Substitutions in a minibinder designed against a sucrose-phosphatase C-terminal domain-containing protein

The target was a sucrose-phosphatase C-terminal domain-containing protein from an Anaerolineales bacterium.

Target sequence: MMKEQCRQEILDLHRFFEEWFAGRLPESDEAFARATVALGEAFVLVSPNGRLTDRHTLMNGLRGEHNGRSHFRIWIEKFQLQQQQGDIAIATYEEWQEIGDTVTSRQSTAVFQQDFATPNGVKWLHVHETWIE

Starting minibinder sequence: MEDLSDDEIVERLRRMSPEELKELYFGGMLDRLEQRAKRSNSPSARRLARVIDEIFDKYGPLFIVF

Folding the sequences together gives this model.
């Protein structure tokens, strides 16, 4: 159950970001709420360079990126549920991006908590990324 | 760019647009330049590290998808 909730949330949120950045969604708080309602209040992202970004800073920055990334594609590979204890799950996946002619990928670790009020029944607590060469 | 001196890199980075900096980030170049700066305690390496810190402080969310 939680494995499929996490997998679907990862897929759905990255599809949202692809559409948002490409300008295929309305530029509105209502449309952007898909991302904000999914993140826990204490969500933190650790970027490949080791820098931490809190939920507020991240959501404000991404909100401003509507239609800001031409020829942008995101896709997910190699989803794996690594651990689950109680209502907490740790999943890993590869996030691939194509921006213009540049293709990159990251190994991502995400921590989820079950939350039935969210679109896929899980909320994001933490993501840690490293570059894949 | 990796063949430039630290101060030449600093000057180039300061003139770049957010879009150009985003391309450097997604290609992994900003991370490589940061590691280069960390390998030295010279004044020029410290200036380079500082400029890179300023870029991430100012534009970090523009570089991020998770």
């Amino acid at each position: 159950m939680m494995k499929e909730q996490c997998r679907q949330e990862i897929l759905d949120l990255h599809r949202f970001f692809e559409e948002w950045f490409a300008g295929r969604l309305p530029e509105s708080d209502e449309a952007f709420a898909r991302a904000t309602v999914a993140l826990g209040e204490a969500f933190v992202l650790v970027s490949p360079n080791g820098r931490l970004t809190d939920r507020h800073t991240l959501m404000n920055g991404l909100r401003g990126e509507h239609n800001g990334r031409s020829h942008f594609r995101i896709w997910i590979e190699k989803f794996q549920l690594q651990q689950q204890q109680g209502d907490i799950a740790i999943a890993t996946y590869e996030e691939w991006q194509e921006i213009g002619d540049t293709v990159t990928s990251r190994q991502s670790t995400a921590v989820f908590q079950q939350d039935f009020a969210t679109p896929n029944g899980v909320k994001w607590l933490h993501v840690h990324e490293t570059w894949i060469e | 760019m990796e063949d430039l001196s630290d101060d030449e890199i600093v000057e180039r980075l300061r003139r770049m647009s957010p879009e150009e900096l985003k391309e450097l980030y997604f290609g992994g170049m900003l991370d490589r330049l940061e590691q280069r700066a960390k390998r030295s305690n010279s004044p020029s390496a410290r200036r380079l590290a500082r400029v890179i810190d300023e870029i991430f402080d100012k534009y970090g969310p523009l570089f991020i998808v998770f």

All structures, and all gains, losses and unchanged outcomes, were estimated by computation rather than measured.

Trial 1. F66R replaced the binder's C-terminal Phe66, which lay in a hydrophobic target pocket formed by Leu13, Phe17, Leu39, Phe43, Leu45, Leu58, Trp124 and Val127. Predicted affinity decreased, and the starting design remained the incumbent, or best design so far. The variant could not be placed reliably on the target, probably because burying a charge among nonpolar side chains is costly.

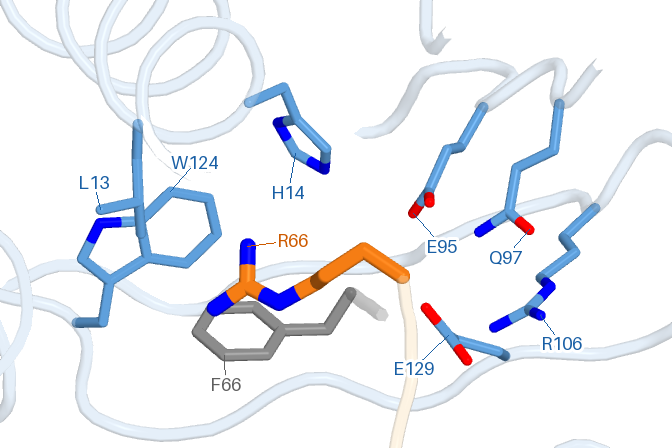
F66R near target Leu13, His14 and Trp124, with the old side chain in gray, the new one in orange and target residues in blue. Each close-up shows one of several predicted models, with close polar atoms joined by dashes; the discussion ignores those that don't recur across predictions.

Trial 2. In binder helix 4, L62R changed a leucine that rested against target Glu65 and made a backbone hydrogen bond to target Arg69. The modelled interface improved, and the substitution was kept. Arg62 still lay against Glu65 and now formed a salt bridge with it, suggesting a benefit from complementary charge.

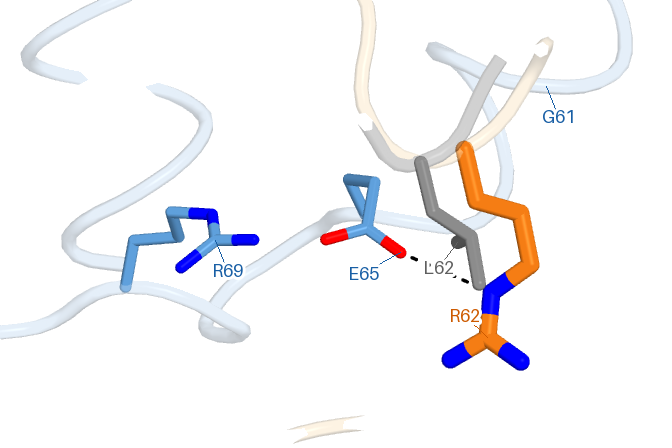
L62R with target Gly61, Glu65 and Arg69.

Trial 3. F26E altered binder helix 2, where Phe26 contacted target Arg69, Phe72, Gln97 and Ile99 and its backbone bonded to Thr104. Computed binding went down, so Phe26 stayed. No dependable binding mode emerged. Although glutamate might have paired with Arg69, it was presumably a poor partner for Phe72 and Ile99.

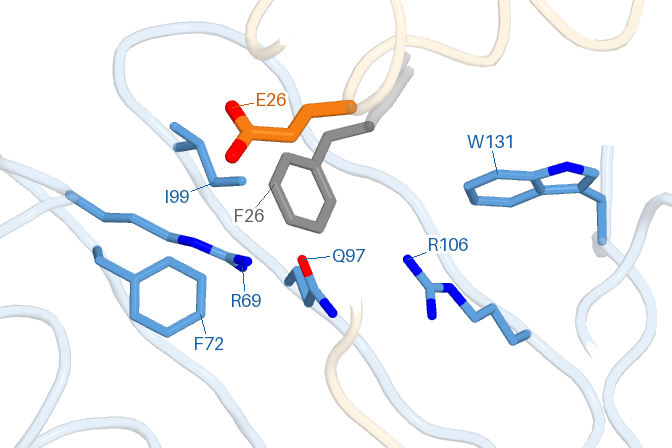
F26E beside target Arg69, Phe72, Gln97 and Ile99.

Trial 4. F66M exchanged the aromatic ring in the target's hydrophobic pocket for a flexible thioether. Predicted affinity increased, making this the incumbent. Met66 retained target Leu13, Phe17, Leu39, Phe43 and Trp124 as partners but not Leu45, Leu58 or Val127, and binder Glu23 took over from Phe26 against target Ile99. Since methionine touched less of the pocket, its advantage may have been an easier fit.

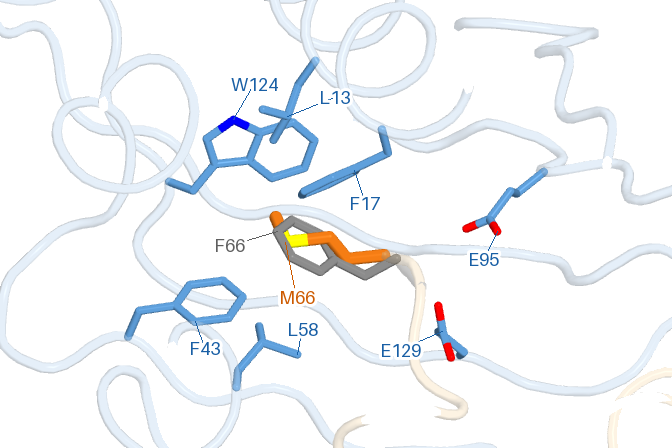
F66M among target Leu13, Phe17, Phe43 and Trp124.

Trial 5. P61Q+V65T changed binder Pro61, in helix 4 against target Thr57, and Val65, in the C-terminal loop against target Phe21, Phe72 and Glu95. Computed binding went up, and both substitutions were carried forward. Gln61 additionally reached target Gly61, while Thr65 kept the aromatic contacts and hydrogen-bonded to target Glu95 and Gln97. Binder Arg62 lost its salt bridge. Threonine, shaped like valine but bearing a hydroxyl, plausibly suited this partly polar site, although neither substitution was tested alone.

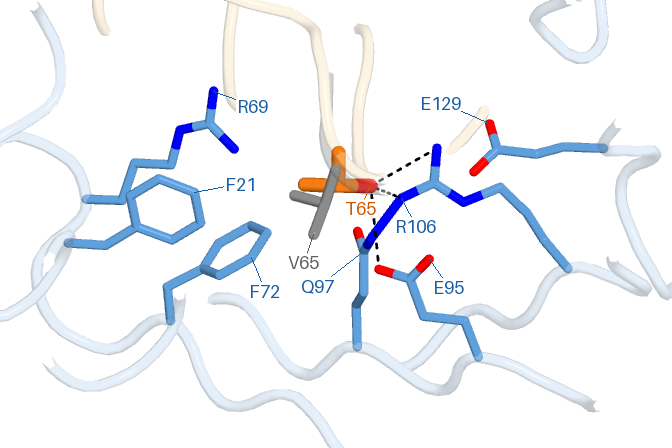
V65T with target Phe21, Phe72, Glu95 and Gln97.

Trial 6. K22R replaced a lysine in binder helix 2 that formed a salt bridge with target Glu65, bonded to the backbone of Gly68 and lay near the like-charged Arg69. The modelled interface deteriorated, and Lys22 was retained. Arg22 preserved these interactions but also pressed against Arg69, which lost its contact with binder Phe26. Crowding two positive groups may have been responsible.

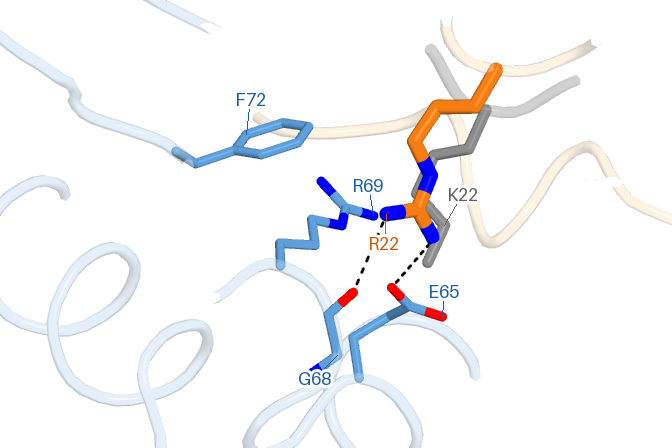
K22R near target Glu65, Gly68 and Arg69.

Trial 7. M66F restored phenylalanine where binder Met66 touched target Leu13, Phe17, Leu39, Phe43, Leu58 and Trp124. Predicted affinity decreased sharply, leaving the incumbent in place. The complex could no longer be modelled with confidence. Because the starting design had accommodated phenylalanine, the intervening substitutions may have made the binder's tail less tolerant of a rigid ring.

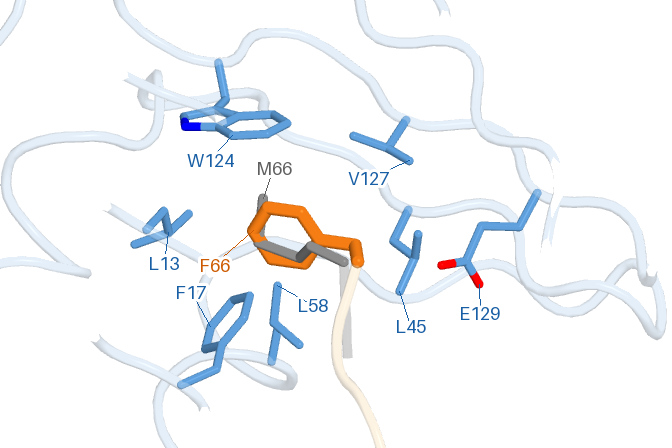
M66F among target Leu13, Phe17, Leu58 and Trp124.

Trial 8. Y25V+G28Y changed binder Tyr25, which leaned on target Trp131 from helix 2, and Gly28, which only grazed it from the adjoining loop. Computed binding went down steeply, and the pair was discarded. No reliable pose was obtained. The lost aromatic contact, the added bulk or the loss of glycine's flexibility could each have contributed.

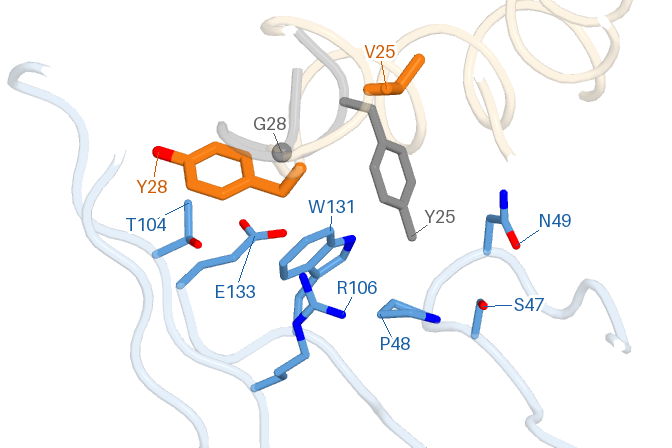
Y25V+G28Y with target Asn49, Thr104, Trp131 and Glu133.

Trial 9. G28R put arginine in place of the same glycine at the edge of target Trp131. Predicted affinity was essentially unchanged, and the incumbent stood. Arg28 lay against target Thr104 and Trp131 and formed a salt bridge with Glu133. Losses elsewhere may have offset these gains: binder Tyr25 left Trp131, Phe26 lost its backbone bond to Thr104, and Asp31 stopped packing against target Asn49.

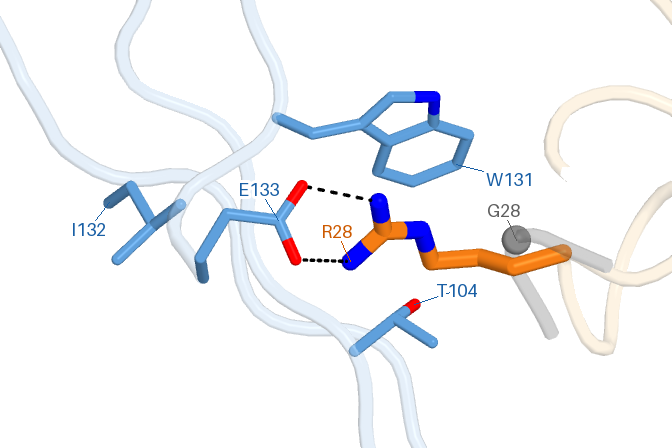
G28R beside target Thr104, Trp131 and Glu133.

Trial 10. M66K introduced a charge where binder Met66 sat among the target's hydrophobic pocket residues. The modelled interface deteriorated severely, so methionine stayed. As with arginine here, the binding mode was uncertain. Lysine is also long and flexible, which suggested that methionine's nonpolar character mattered as well as its shape.

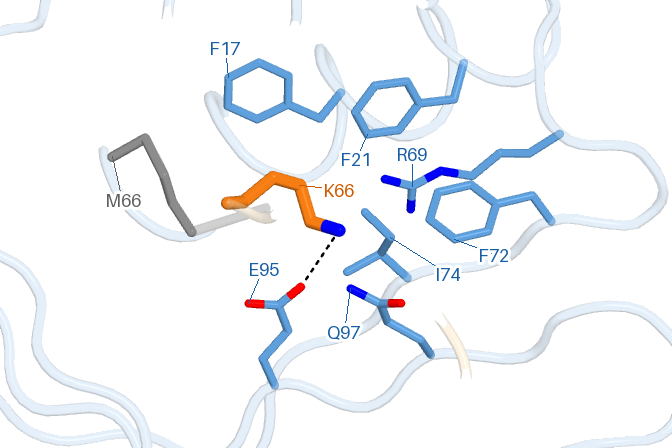
M66K with target Phe17, Phe21, Phe72 and Glu95.

Trial 11. E34R reversed the charge of Glu34 in binder helix 3, a salt-bridge partner of target Arg51. A large decrease in predicted affinity followed, and Glu34 was kept. The variant found no well-defined position, probably because attraction to Arg51 had become repulsion.

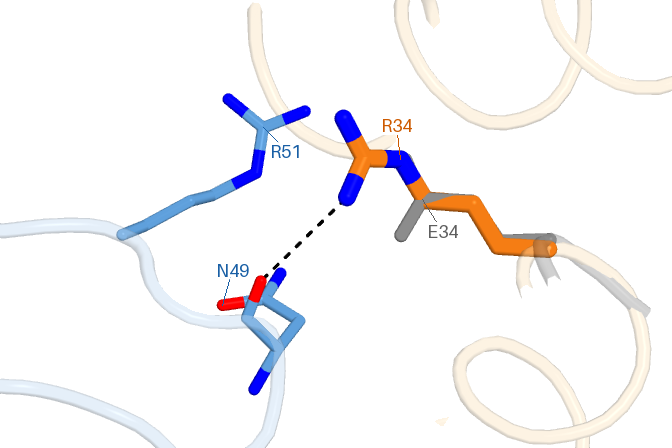
E34R near target Asn49 and Arg51.

Trial 12. E34K substituted lysine for the same glutamate opposite target Arg51. Computed binding went down markedly, and the incumbent was unchanged. Again no trustworthy complex emerged. The agreement between lysine and arginine pointed to charge, more than shape, as the cause.

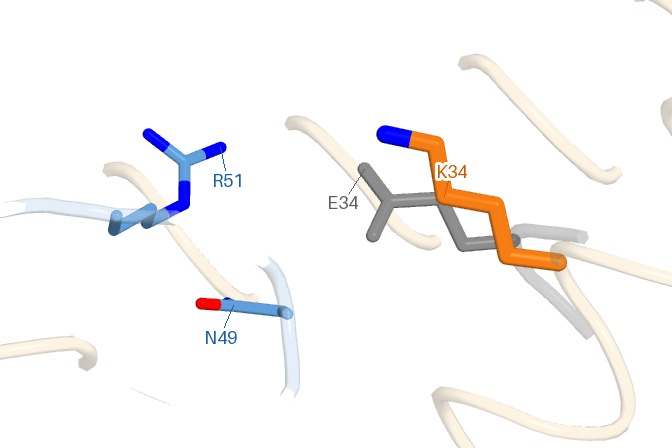
E34K near target Asn49 and Arg51.

Trial 13. E23Y+F26L+G27T+Q35R altered binder helices 2 and 3. Glu23 and Gln35 had no consistent target contact, Phe26 lay against target Arg69, Phe72 and Ile99, and Gly27 brushed target Thr102 and Thr104. The modelled interface improved, and all four substitutions entered the incumbent. Tyr23 rested on Ile99 and hydrogen-bonded to Thr102, Leu26 touched Arg69, Thr27 met Thr102, and Arg35 formed a salt bridge with target Glu133. Binder Phe63 gained a backbone bond to Arg69, while Tyr25 left target Trp131. Fuller coverage of Ile99 and Thr102 may have helped, but no single substitution could be credited.

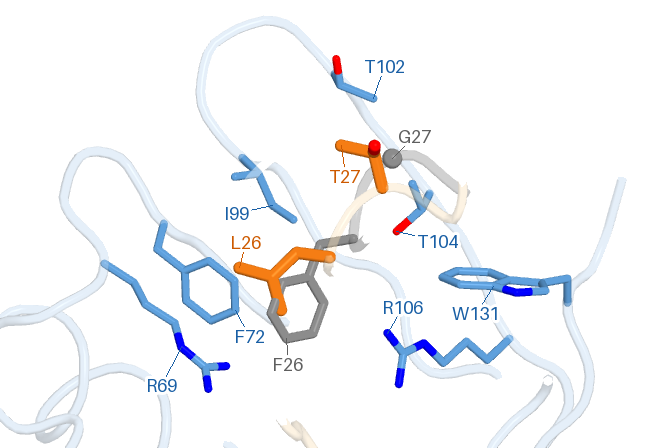
F26L+G27T with target Arg69, Phe72, Ile99 and Thr102.

Trial 14. G28R was applied to this incumbent, in which binder Gly28 still made only glancing contact with target Trp131. Predicted affinity increased, and the substitution was adopted. Arg28 lay against Trp131 and paired with target Glu133. Binder Leu26 gained contact with target Phe72, although Tyr23 lost its hydrogen bond. The contacts of binder residues 25 and 26 that arginine had displaced in trial 9 were already absent, so its gains may now have cost less.

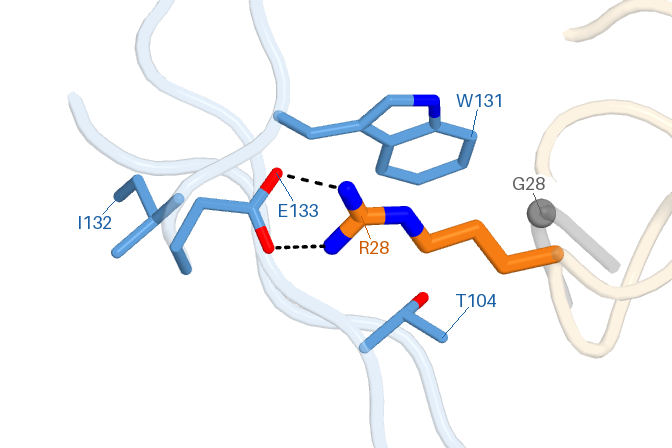
G28R with target Trp131, Ile132 and Glu133.

Trial 15. L26F+M66F returned phenylalanine to two binder sites: Leu26, against target Arg69, Phe72 and Ile99, and Met66, in the hydrophobic pocket. Computed binding went down greatly, and neither substitution was kept. Phe26 lacked the Ile99 contact, whereas Phe66 added target Leu45 and a backbone bond to Tyr93. Binder Asp31, Gln61 and Phe63 lost contacts while other residues gained them, so the contacts did not readily explain so large an effect. Trials 4 and 7 cast suspicion on Phe66, without excluding a role for Phe26.

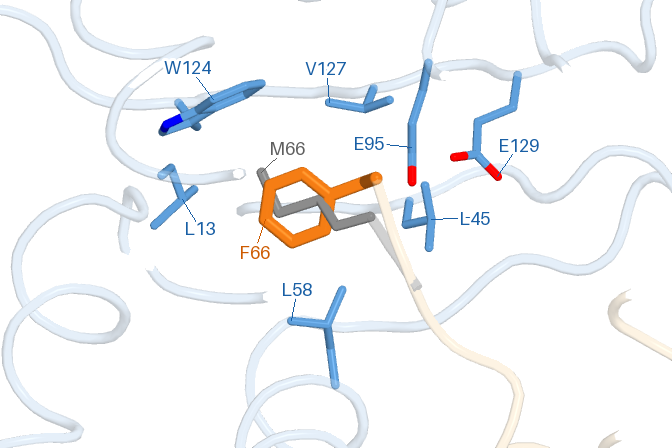
M66F among target Leu13, Leu45, Leu58 and Trp124.

Trial 16. R62L reverted binder Arg62, whose only remaining contact was a backbone hydrogen bond to target Arg69. The modelled interface deteriorated, and arginine was retained. Leu62 kept that bond, but binder Asp31 disengaged from target Asn49, and binder Gln61 from target Thr57. Arginine was thus preferred even without its earlier salt bridge, perhaps through longer-range electrostatics or an effect on how the binder was seated.

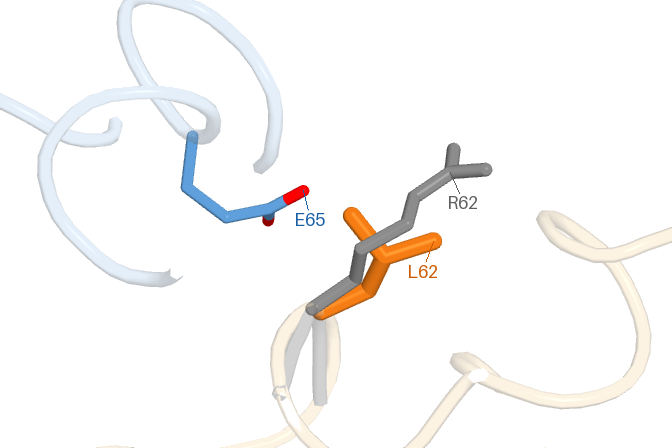
R62L beside target Glu65.

Trial 17. T27I+E34K+F56Y+F63W spanned binder helices 2, 3 and 4. Thr27 touched target Thr102, Glu34 paired with target Arg51, Phe56 lay against that same arginine, and the Phe63 backbone bonded to target Arg69. Predicted affinity decreased substantially, and the set was rejected. No convincing pose was found. E34K, already damaging alone, was a likely contributor, but the effects of the other substitutions could not be separated.

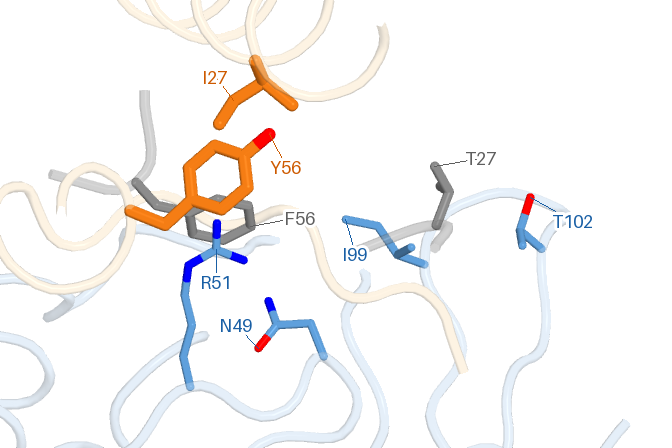
T27I+F56Y, with the variant laid onto the earlier design's pose, near target Asn49, Arg51, Ile99 and Thr102.

The best design overall was the incumbent from trial 14, carrying E23Y+F26L+G27T+G28R+Q35R+P61Q+L62R+V65T+F66M. Its interface was modelled with confidence, and its computed binding was far above that of the start.

Final sequence: MEDLSDDEIVERLRRMSPEELKYLYLTRMLDRLERRAKRSNSPSARRLARVIDEIFDKYGQRFITM

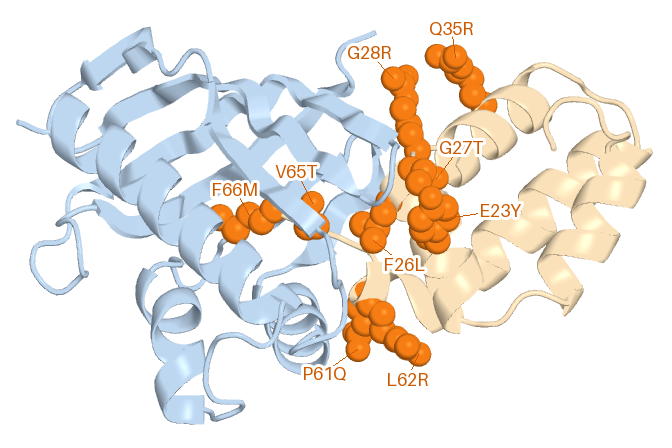
The whole final complex, with the target in pale blue, the binder in pale orange and side chains that differ from the start as orange spheres.

Taken together, the predictions favored a binder whose C-terminal tail placed a flexible, nonpolar side chain in the target pocket around Leu13, Phe17, Phe43 and Trp124. Methionine at position 66 was preferred to phenylalanine despite touching less. Beside it, binder Ile64 covered target Thr53 and Leu58, and the small, polar Thr65, adopted together with Gln61, met target Phe21 while hydrogen-bonding to Gln97 and Arg106.

Around this anchor, the predictions favored complementary charge. Binder Glu34, accompanied by Asp53, faced target Arg51, and binder Lys22 faced target Glu65. Binder Arg28 engaged target Trp131 and Glu133, though it helped only after nearby positions had changed. Arginine was also preferred to leucine at binder position 62, for less evident reasons. Uncharged residues at binder positions 23, 26 and 27, supported only as part of a group, covered the target surface around Phe72, Ile99 and Thr102. The choices to avoid, according to the predictions, were a positive charge at binder position 34 or 66, a return to phenylalanine at 66, glutamate at 26, arginine at 22, and valine at 25 combined with tyrosine at 28.